A minibinder against a Bacteroidota lipase

A bulky tryptophan on one of the target's helices marked the binding site on this Bacteroidota lipase, a site that also took in neighbouring helices, strands and loops. The designed partner was a 65-residue minibinder. All structures and outcomes below were computed, not measured, and reflect an assessment of the predicted interface.

Target sequence: MVDVAPAPAAIQDVRCALIYLLKNANEFNIDTNKIVIMGGSSGGHLALMGGLLATEKHFDNNCEYEGEIKVAAIINKYGVSDLVPLKNWSSAKKWLGNYYLDVSFVKSVSPIYWVNKNSPPVFIIHGDEDPIVPYAQSIELYQKLVSFGVKTEFVTIPKGKHGKFSANENAMLSNKMWNFLNSLEL

Starting binder sequence: MKVKFYTREEFEKAIEEAIKESEDDWYVYEYFKLGDNWISVIFDPKEDFLKEAKKALEKIKEIKS

Predicted structure:
Amino acid sequence: MVDVAPAPAAIQDVRCALIYLLKNANEFNIDTNKIVIMGGSSGGHLALMGGLLATEKHFDNNCEYEGEIKVAAIINKYGVSDLVPLKNWSSAKKWLGNYYLDVSFVKSVSPIYWVNKNSPPVFIIHGDEDPIVPYAQSIELYQKLVSFGVKTEFVTIPKGKHGKFSANENAMLSNKMWNFLNSLEL
Amino acid sequence: MKVKFYTREEFEKAIEEAIKESEDDWYVYEYFKLGDNWISVIFDPKEDFLKEAKKALEKIKEIKS
């Protein structure tokens, strides 16, 4: 089994994996306009980074790509979007490694600072009593996306924790997710 | 790492099930369209993402041949 390396290794890997698919898209008849990336918790953070960086090559040094880099949608389940207020938490500090006091670095691995008017659509789910990832993380991300006119939907689970939602809550989430995805004509 | 091939209907069910998953790990799901099918690739960042992406495409090549 392998442990997760400190930042920014996992981000570089998500980006390079996406780029590898794009480079090979013609050979395999992959429709590059129909890529959906999803993750929860730390995977939500990585899904956001993978998609929101878009054509920014900040972490792409080891995987060259000249074409357009985009995803059709990001599904973010209670992921971290801004590590700045969290950088002294033990888990965040461990992942940030030697650079946890470097604000520029911490911002560079925080998805919220990559949001702009060209960001892909984002669907957000978060329980408002999440004890692991603060609910404010998704509030601030949502507000940022809306401020740039990015297509986005934010579904709050009242009294929800870190996932493990009820059957009724999951049914509602599925319905809202499908309304969102269908509006994108995937 | 898992690579699965879906009809459109199977993809819809698969992503619906994935949104219900309650995981507190680092998994990243990528869903993309290949011809009339959808493919999901699940990446575990405790493993090498690029190596897994290469494996996924090699598996797709084997299936298409």
């Amino acid at each position: 089994m392998v442990d997760v390396a400190p930042a920014p290794a996992a981000i570089q890997d998500v980006r390079c994996a996406l780029i590898y698919l794009l480079k090979n898209a013609n050979e395999f008849n992959i429709d590059t306009n129909k890529i959906v990336i999803m993750g929860g918790s730390s995977g939500g953070h990585l899904a956001l980074m993978g998609g929101l960086l878009a054509t920014e090559k900040h972490f792409d040094n080891n995987c060259e790509y000249e074409g357009e880099i985009k995803v059709a949608a990001i599904i973010n389940k209670y992921g971290v979007s801004d590590l700045v207020p969290l950088k002294n938490w033990s888990s965040a500090k461990k992942w940030l490694g030697n650079y946890y006091l470097d604000v520029s670095f911490v911002k560079s691995v925080s998805p919220i600072y990559w949001v702009n008017k060209n960001s892909p659509p984002v669907f957000i789910i978060h329980g408002d009593e999440d004890p692991i990832v603060p609910y404010a993380q998704s509030i601030e991300l949502y507000q940022k996306l809306v401020s740039f006119g990015v297509k986005t939907e934010f579904v709050t689970i009242p009294k929800g924790k870190h996932g493990k939602f009820s059957a009724n809550e999951n049914a509602m989430l599925s319905n809202k997710m499908w309304n969102f995805l269908n509006s994108l004509e995937l | 790492m898992k690579v699965k091939f879906y009809t459109r209907e199977e993809f819809e069910k698969a992503i619906e099930e994935a949104i219900k998953e309650s995981e507190d790990d680092w998994y990243v799901y990528e869903y993309f369209k290949l011809g009339d099918n959808w493919i999901s690739v699940i990446f575990d960042p405790k493993e090498d993402f690029l190596k897994e992406a290469k494996k996924a495409l090699e598996k797709i090549k084997e299936i298409k041949s």

Each mutant was made from, and compared with, the best binder so far, called the working design. Replacements were always in the binder, and the residues they contacted belong to the target.

The first mutant changed leucine 57 to asparagine in the binder's second helix, where the leucine lay against the target's Tyr20, Leu21, Asn24 and Phe28. The modelled interface deteriorated, and the starting design was kept. No reliable pose emerged, possibly because a small amide suited this largely hydrophobic patch poorly.

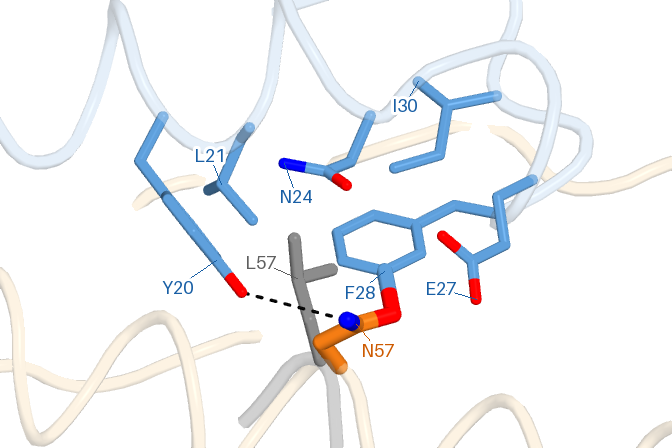
Leucine 57 to asparagine near target Tyr20, Leu21, Asn24 and Phe28, with the old side chain gray, the new one orange and target residues blue. Throughout, dashed lines are the polar contacts of just the one model drawn; a bond that most other predictions lack is treated as absent in the text.

The next mutant combined glutamate 16 to glutamine with tyrosine 29 to phenylalanine. The glutamate, in the first helix, touched target Ser174 and Trp178, while the tyrosine, in the second strand, met Met38 through both backbone and side chain. The pair made the modelled interface deteriorate and was dropped. Its placement was too uncertain to implicate either replacement.

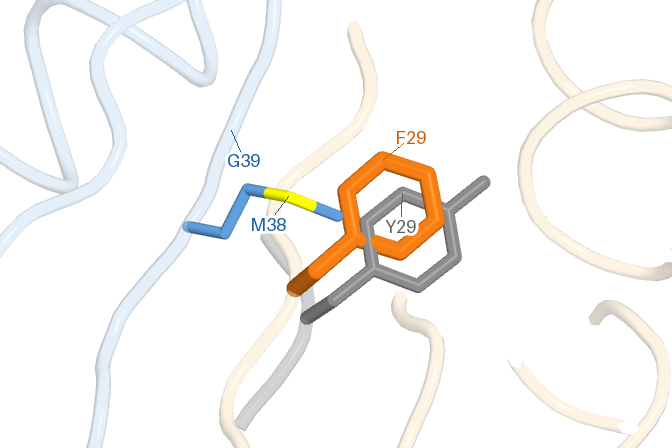
Tyrosine 29 to phenylalanine beside target Met38 and Gly39.

Lysine 46 to histidine, in a loop touching target Val2 and Asp3, was paired with leucine 57 to glutamine at the Tyr20 and Phe28 patch. Again the modelled interface deteriorated, leaving the working design unchanged. No dependable pose was found. Losing the leucine was a plausible cause, though the histidine could have contributed.

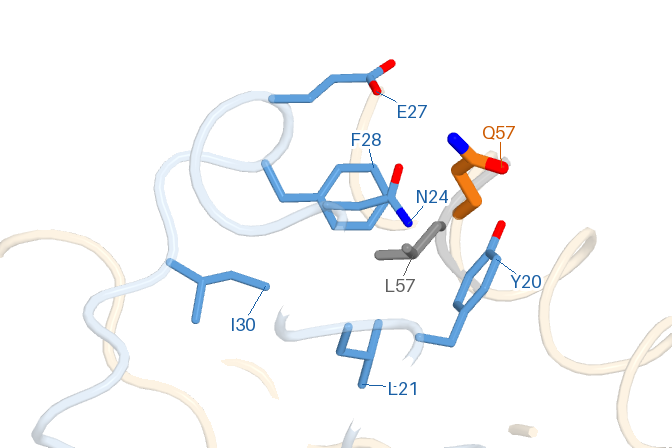
Leucine 57 to glutamine near target Tyr20, Leu21, Asn24 and Phe28.

Aspartate 24 to asparagine altered a loop residue that only grazed target Ser41 and His162. The modelled interface improved greatly, and this mutant became the working design. Asn24 of the binder made no consistent contact, although its Ala53 now reached target Leu21. Removing a negative charge may have helped the loop settle, but the contacts did not explain so large a gain.

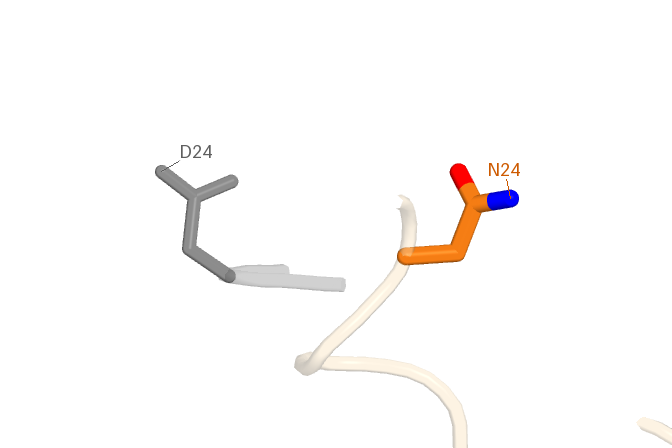
Aspartate 24 to asparagine, with the old binder laid onto the new pose and no target residue close enough to draw.

Glutamate 12 to arginine, in the first helix against target Trp178, came with glutamate 30 to phenylalanine, in the second strand against Ile37. The modelled interface improved, and both were carried forward. Arg12 stayed on Trp178, which the binder's Arg8 now also touched, while Phe30 nestled among target Ala17, Leu18, Leu21 and Ile37. Arginine can stack on an aromatic ring, and phenylalanine probably suited the nonpolar pocket better than a carboxylate, but their contributions were not separated.

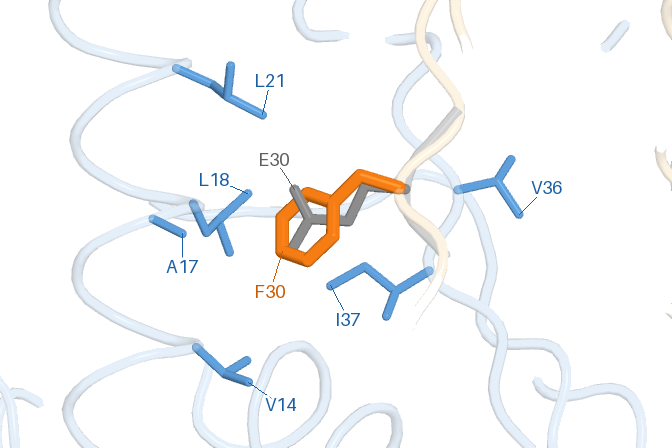
Glutamate 30 to phenylalanine among target Val14, Ala17, Leu18, Leu21 and Ile37.

Aspartate 25 to histidine replaced a loop residue that formed a salt bridge with target Lys77 and a hydrogen bond with Tyr78. The modelled interface was essentially unchanged, so the aspartate stayed. The histidine touched Ser41 and Tyr78, hydrogen-bonded to His162, and made backbone bonds with Ser42 and Gly43, perhaps offsetting the lost salt bridge.

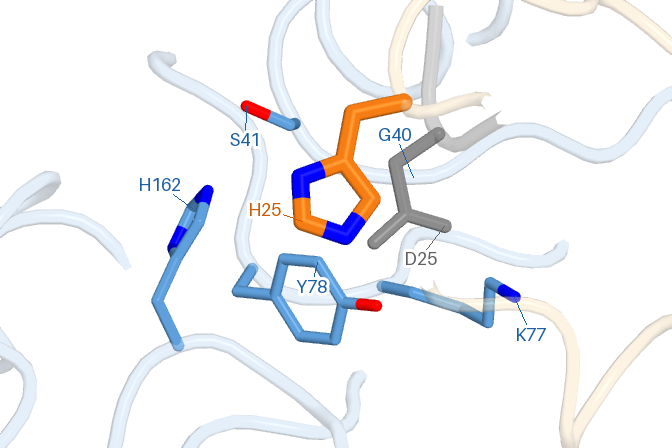
Aspartate 25 to histidine near target Ser41, Lys77, Tyr78 and His162.

Arginine 12 to tryptophan changed a side chain resting on target Trp178. This mutant was set aside because the modelled interface deteriorated. The new ring still touched Trp178, but the binder's Arg8, Phe11 and Ile15 no longer did, suggesting that it displaced its neighbours and offered little in return.

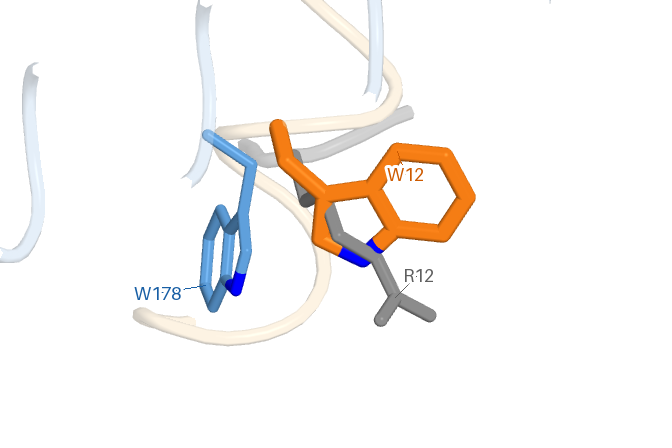
Arginine 12 to tryptophan beside target Trp178.

Phenylalanine 32 to alanine, in the second strand against target Leu21, Ile30 and Ile35, was combined with leucine 57 to glutamine at the adjoining Tyr20 and Phe28 patch. The modelled interface deteriorated, and neither was kept. Ala32 scarcely reached the target. Gln57 hydrogen-bonded to target Asn24 and retained Phe28, but lost Tyr20 and Leu21. The new bond apparently could not make up for the hydrophobic cover lost across the two positions.

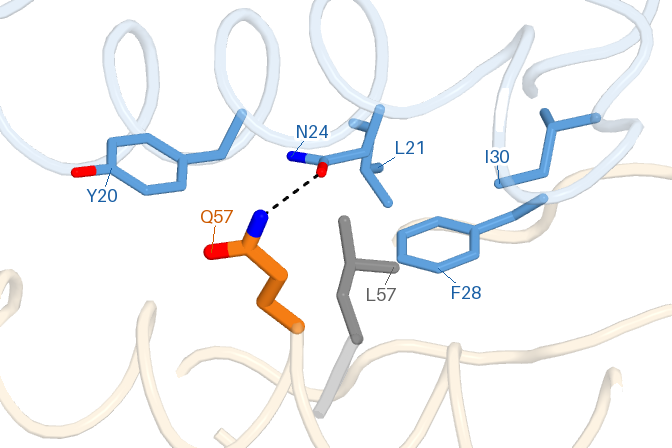
Leucine 57 to glutamine near target Tyr20, Leu21, Asn24 and Phe28.

Another mutant joined arginine 8 to tyrosine with phenylalanine 49 to leucine. The arginine, in the first helix, lay on target Trp178 and hydrogen-bonded to Asn182 and the Leu186 backbone. The phenylalanine, in the second helix, covered Asp13, Val14 and Ala17. A deterioration of the modelled interface ruled the pair out. Tyr8 lost the bond to Leu186 and the smaller Leu49 lost Ala17, and either loss might have mattered.

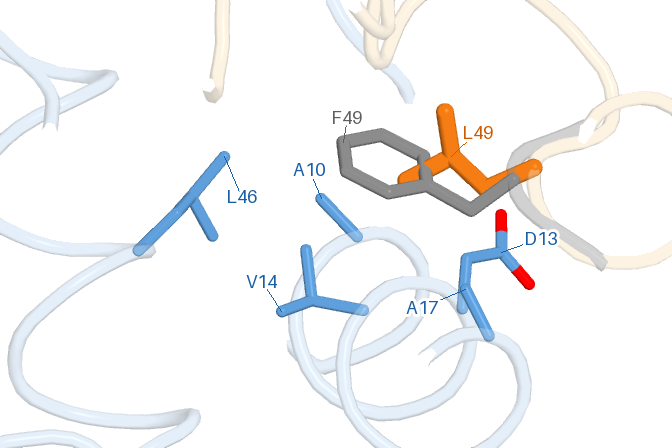
Phenylalanine 49 to leucine near target Asp13, Val14 and Ala17.

Arginine 12 to tyrosine revisited the position on target Trp178. The modelled interface held about level, and arginine was retained. As with tryptophan, the binder's Arg8, Phe11 and Ile15 lost Trp178. Tyrosine, however, also reached Leu181 and hydrogen-bonded to Asn182 and the Leu186 backbone, which probably compensated.

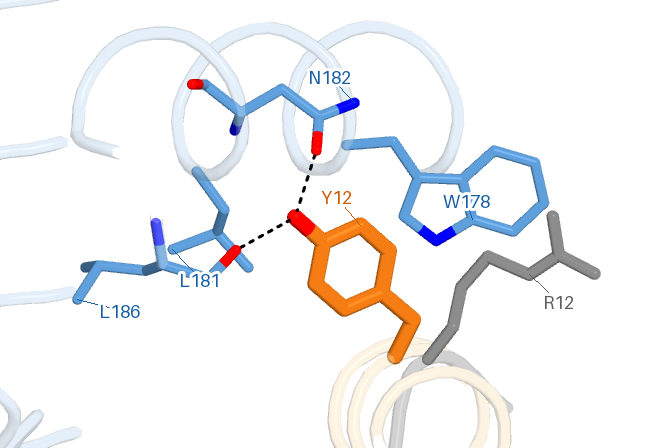
Arginine 12 to tyrosine among target Trp178, Leu181, Asn182 and Leu186.

Glutamate 47 to leucine affected a loop residue that merely brushed target Asp13. It made little difference to the modelled interface and was not adopted. The leucine remained just as peripheral, seemingly with no surface to bury.

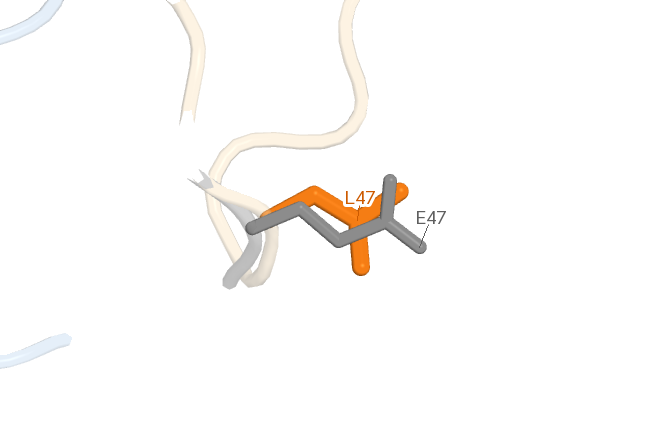
Glutamate 47 to leucine, with no target residue close enough to draw.

Arginine 8 to serine, at the contact with target Trp178, Asn182 and Leu186, accompanied valine 28 to glutamine, in the second strand against Gly43 and Leu46. The modelled interface deteriorated, and both were discarded. Ser8 made no lasting contact, whereas Gln28 added Val14 and a hydrogen bond to the Gly43 backbone. The lost reach of arginine was a likely cost, though an amide in nonpolar surroundings may have been another.

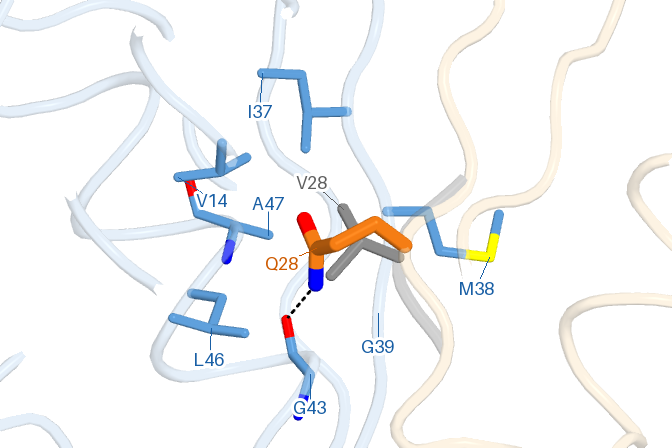
Valine 28 to glutamine near target Val14, Gly43 and Leu46.

Tyrosine 29 to valine, on target Met38, was tested with leucine 50 to serine, in the second helix against Tyr20. Here the modelled interface deteriorated, and the working design stood. Val29 preserved the backbone bond to Met38 without the side-chain contact, and Ser50 touched Cys16 instead of Tyr20. Both smaller residues presumably buried less hydrophobic surface.

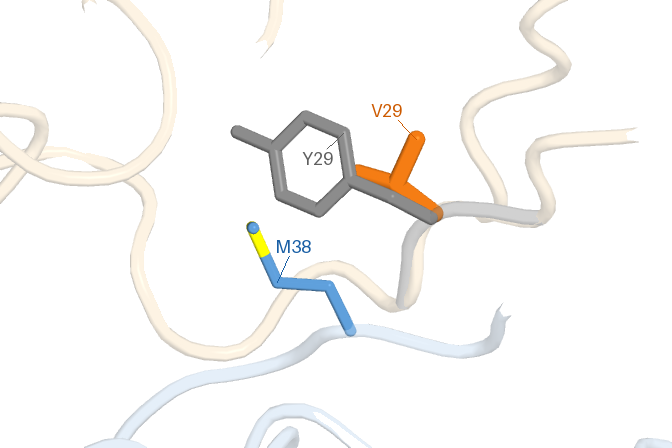
Tyrosine 29 to valine beside target Met38.

Glutamate 21 to glutamine changed a loop residue whose backbone hydrogen-bonded to target Lys77. The modelled interface hardly shifted, so glutamate remained. Glutamine made the same bond, as expected for a contact that did not involve the binder's side chain.

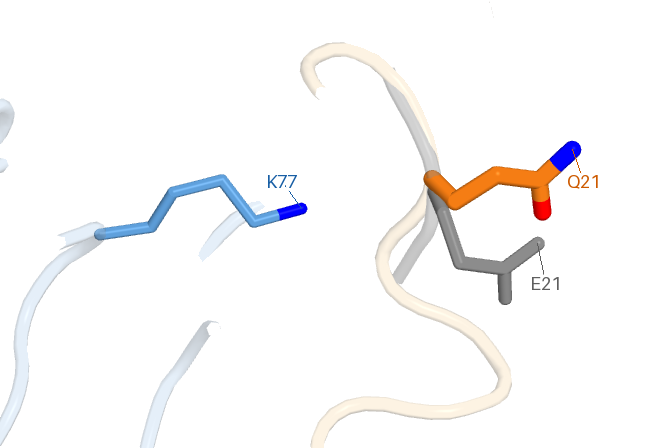
Glutamate 21 to glutamine beside target Lys77.

Phenylalanine 11 to tryptophan and alanine 18 to phenylalanine enlarged two residues of the first helix. The former had touched target Trp178, and the latter had touched Met38 and bonded to Lys77 through its backbone. The modelled interface stayed much the same, and the pair was not kept. Trp11 added Val36, Leu181 and Leu186, while Phe18 added contacts including Ile75 and Met177. Small losses nearby, such as the binder's Ile15 leaving Ile75, may have cancelled these gains.

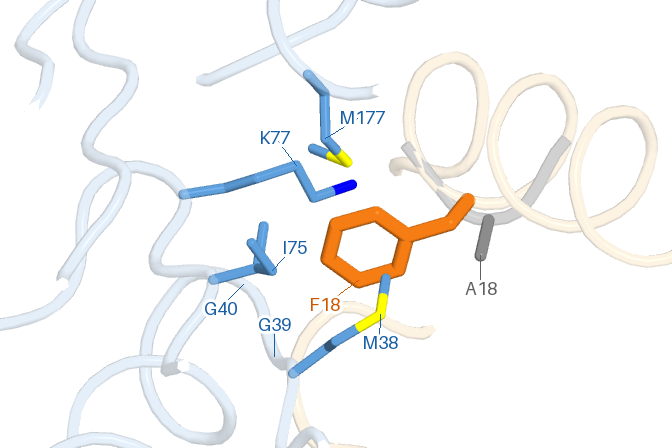
Alanine 18 to phenylalanine near target Met38, Ile75, Lys77 and Met177.

Glutamate 16 to glutamine was then made alone, at a residue that by now touched only target Ser174. The modelled interface improved, and the mutant became the working design. Gln16 lay against Ser174 and Trp178 and hydrogen-bonded to Asn175 and the Ser174 backbone. Unlike a carboxylate, an amide can donate a hydrogen bond to a backbone carbonyl, which probably helped. The earlier deterioration with this replacement may therefore have reflected Phe29 or the different background.

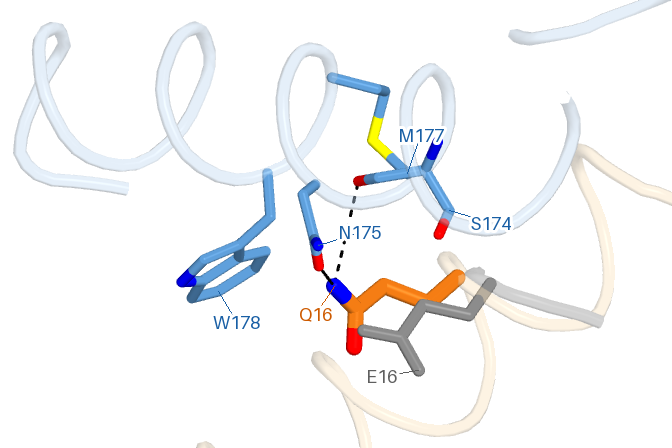
Glutamate 16 to glutamine near target Ser174, Asn175, Met177 and Trp178.

This mutant was the best overall, carrying Arg12, Gln16, Asn24 and Phe30. Its modelled interface was confidently predicted and greatly improved over the start.

Final binder sequence: MKVKFYTREEFRKAIQEAIKESENDWYVYFYFKLGDNWISVIFDPKEDFLKEAKKALEKIKEIKS

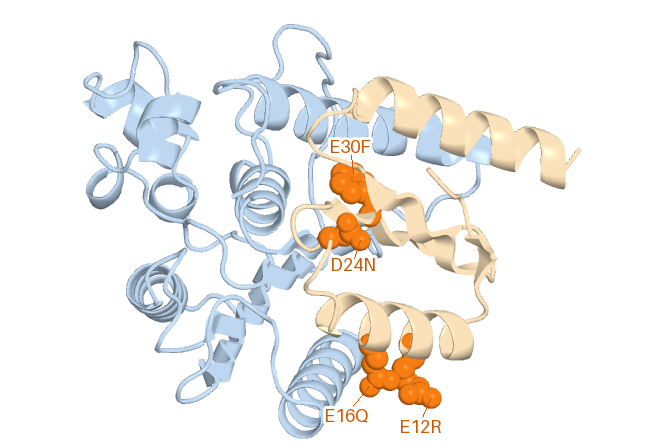
The final complex, with the target pale blue, the binder pale orange and side chains that differ from the start as orange spheres.

Overall, the predictions favored hydrophobic cover of the target's Val14 to Phe28 surface, supplied by binder Phe30, Phe32, Phe49, Leu50 and Leu57. Smaller or polar residues there were best avoided, although only position 57 was tested alone. The binder's second strand paired with the target backbone at Val36 and Met38, with Tyr29 covering Met38, while binder Ile15 and Ile19 lay against target Ile75 and Met177. Around target Trp178, the predictions favored a long hydrogen-bonding arginine at binder position 8, arginine or tyrosine rather than tryptophan at 12, and a neutral amide at 16. Asparagine was strongly preferred to aspartate at 24. Removing a negative charge was not a general remedy, however, since it brought no predicted gain at 21, 25 or 47, and neither did added bulk at 11 and 18 together.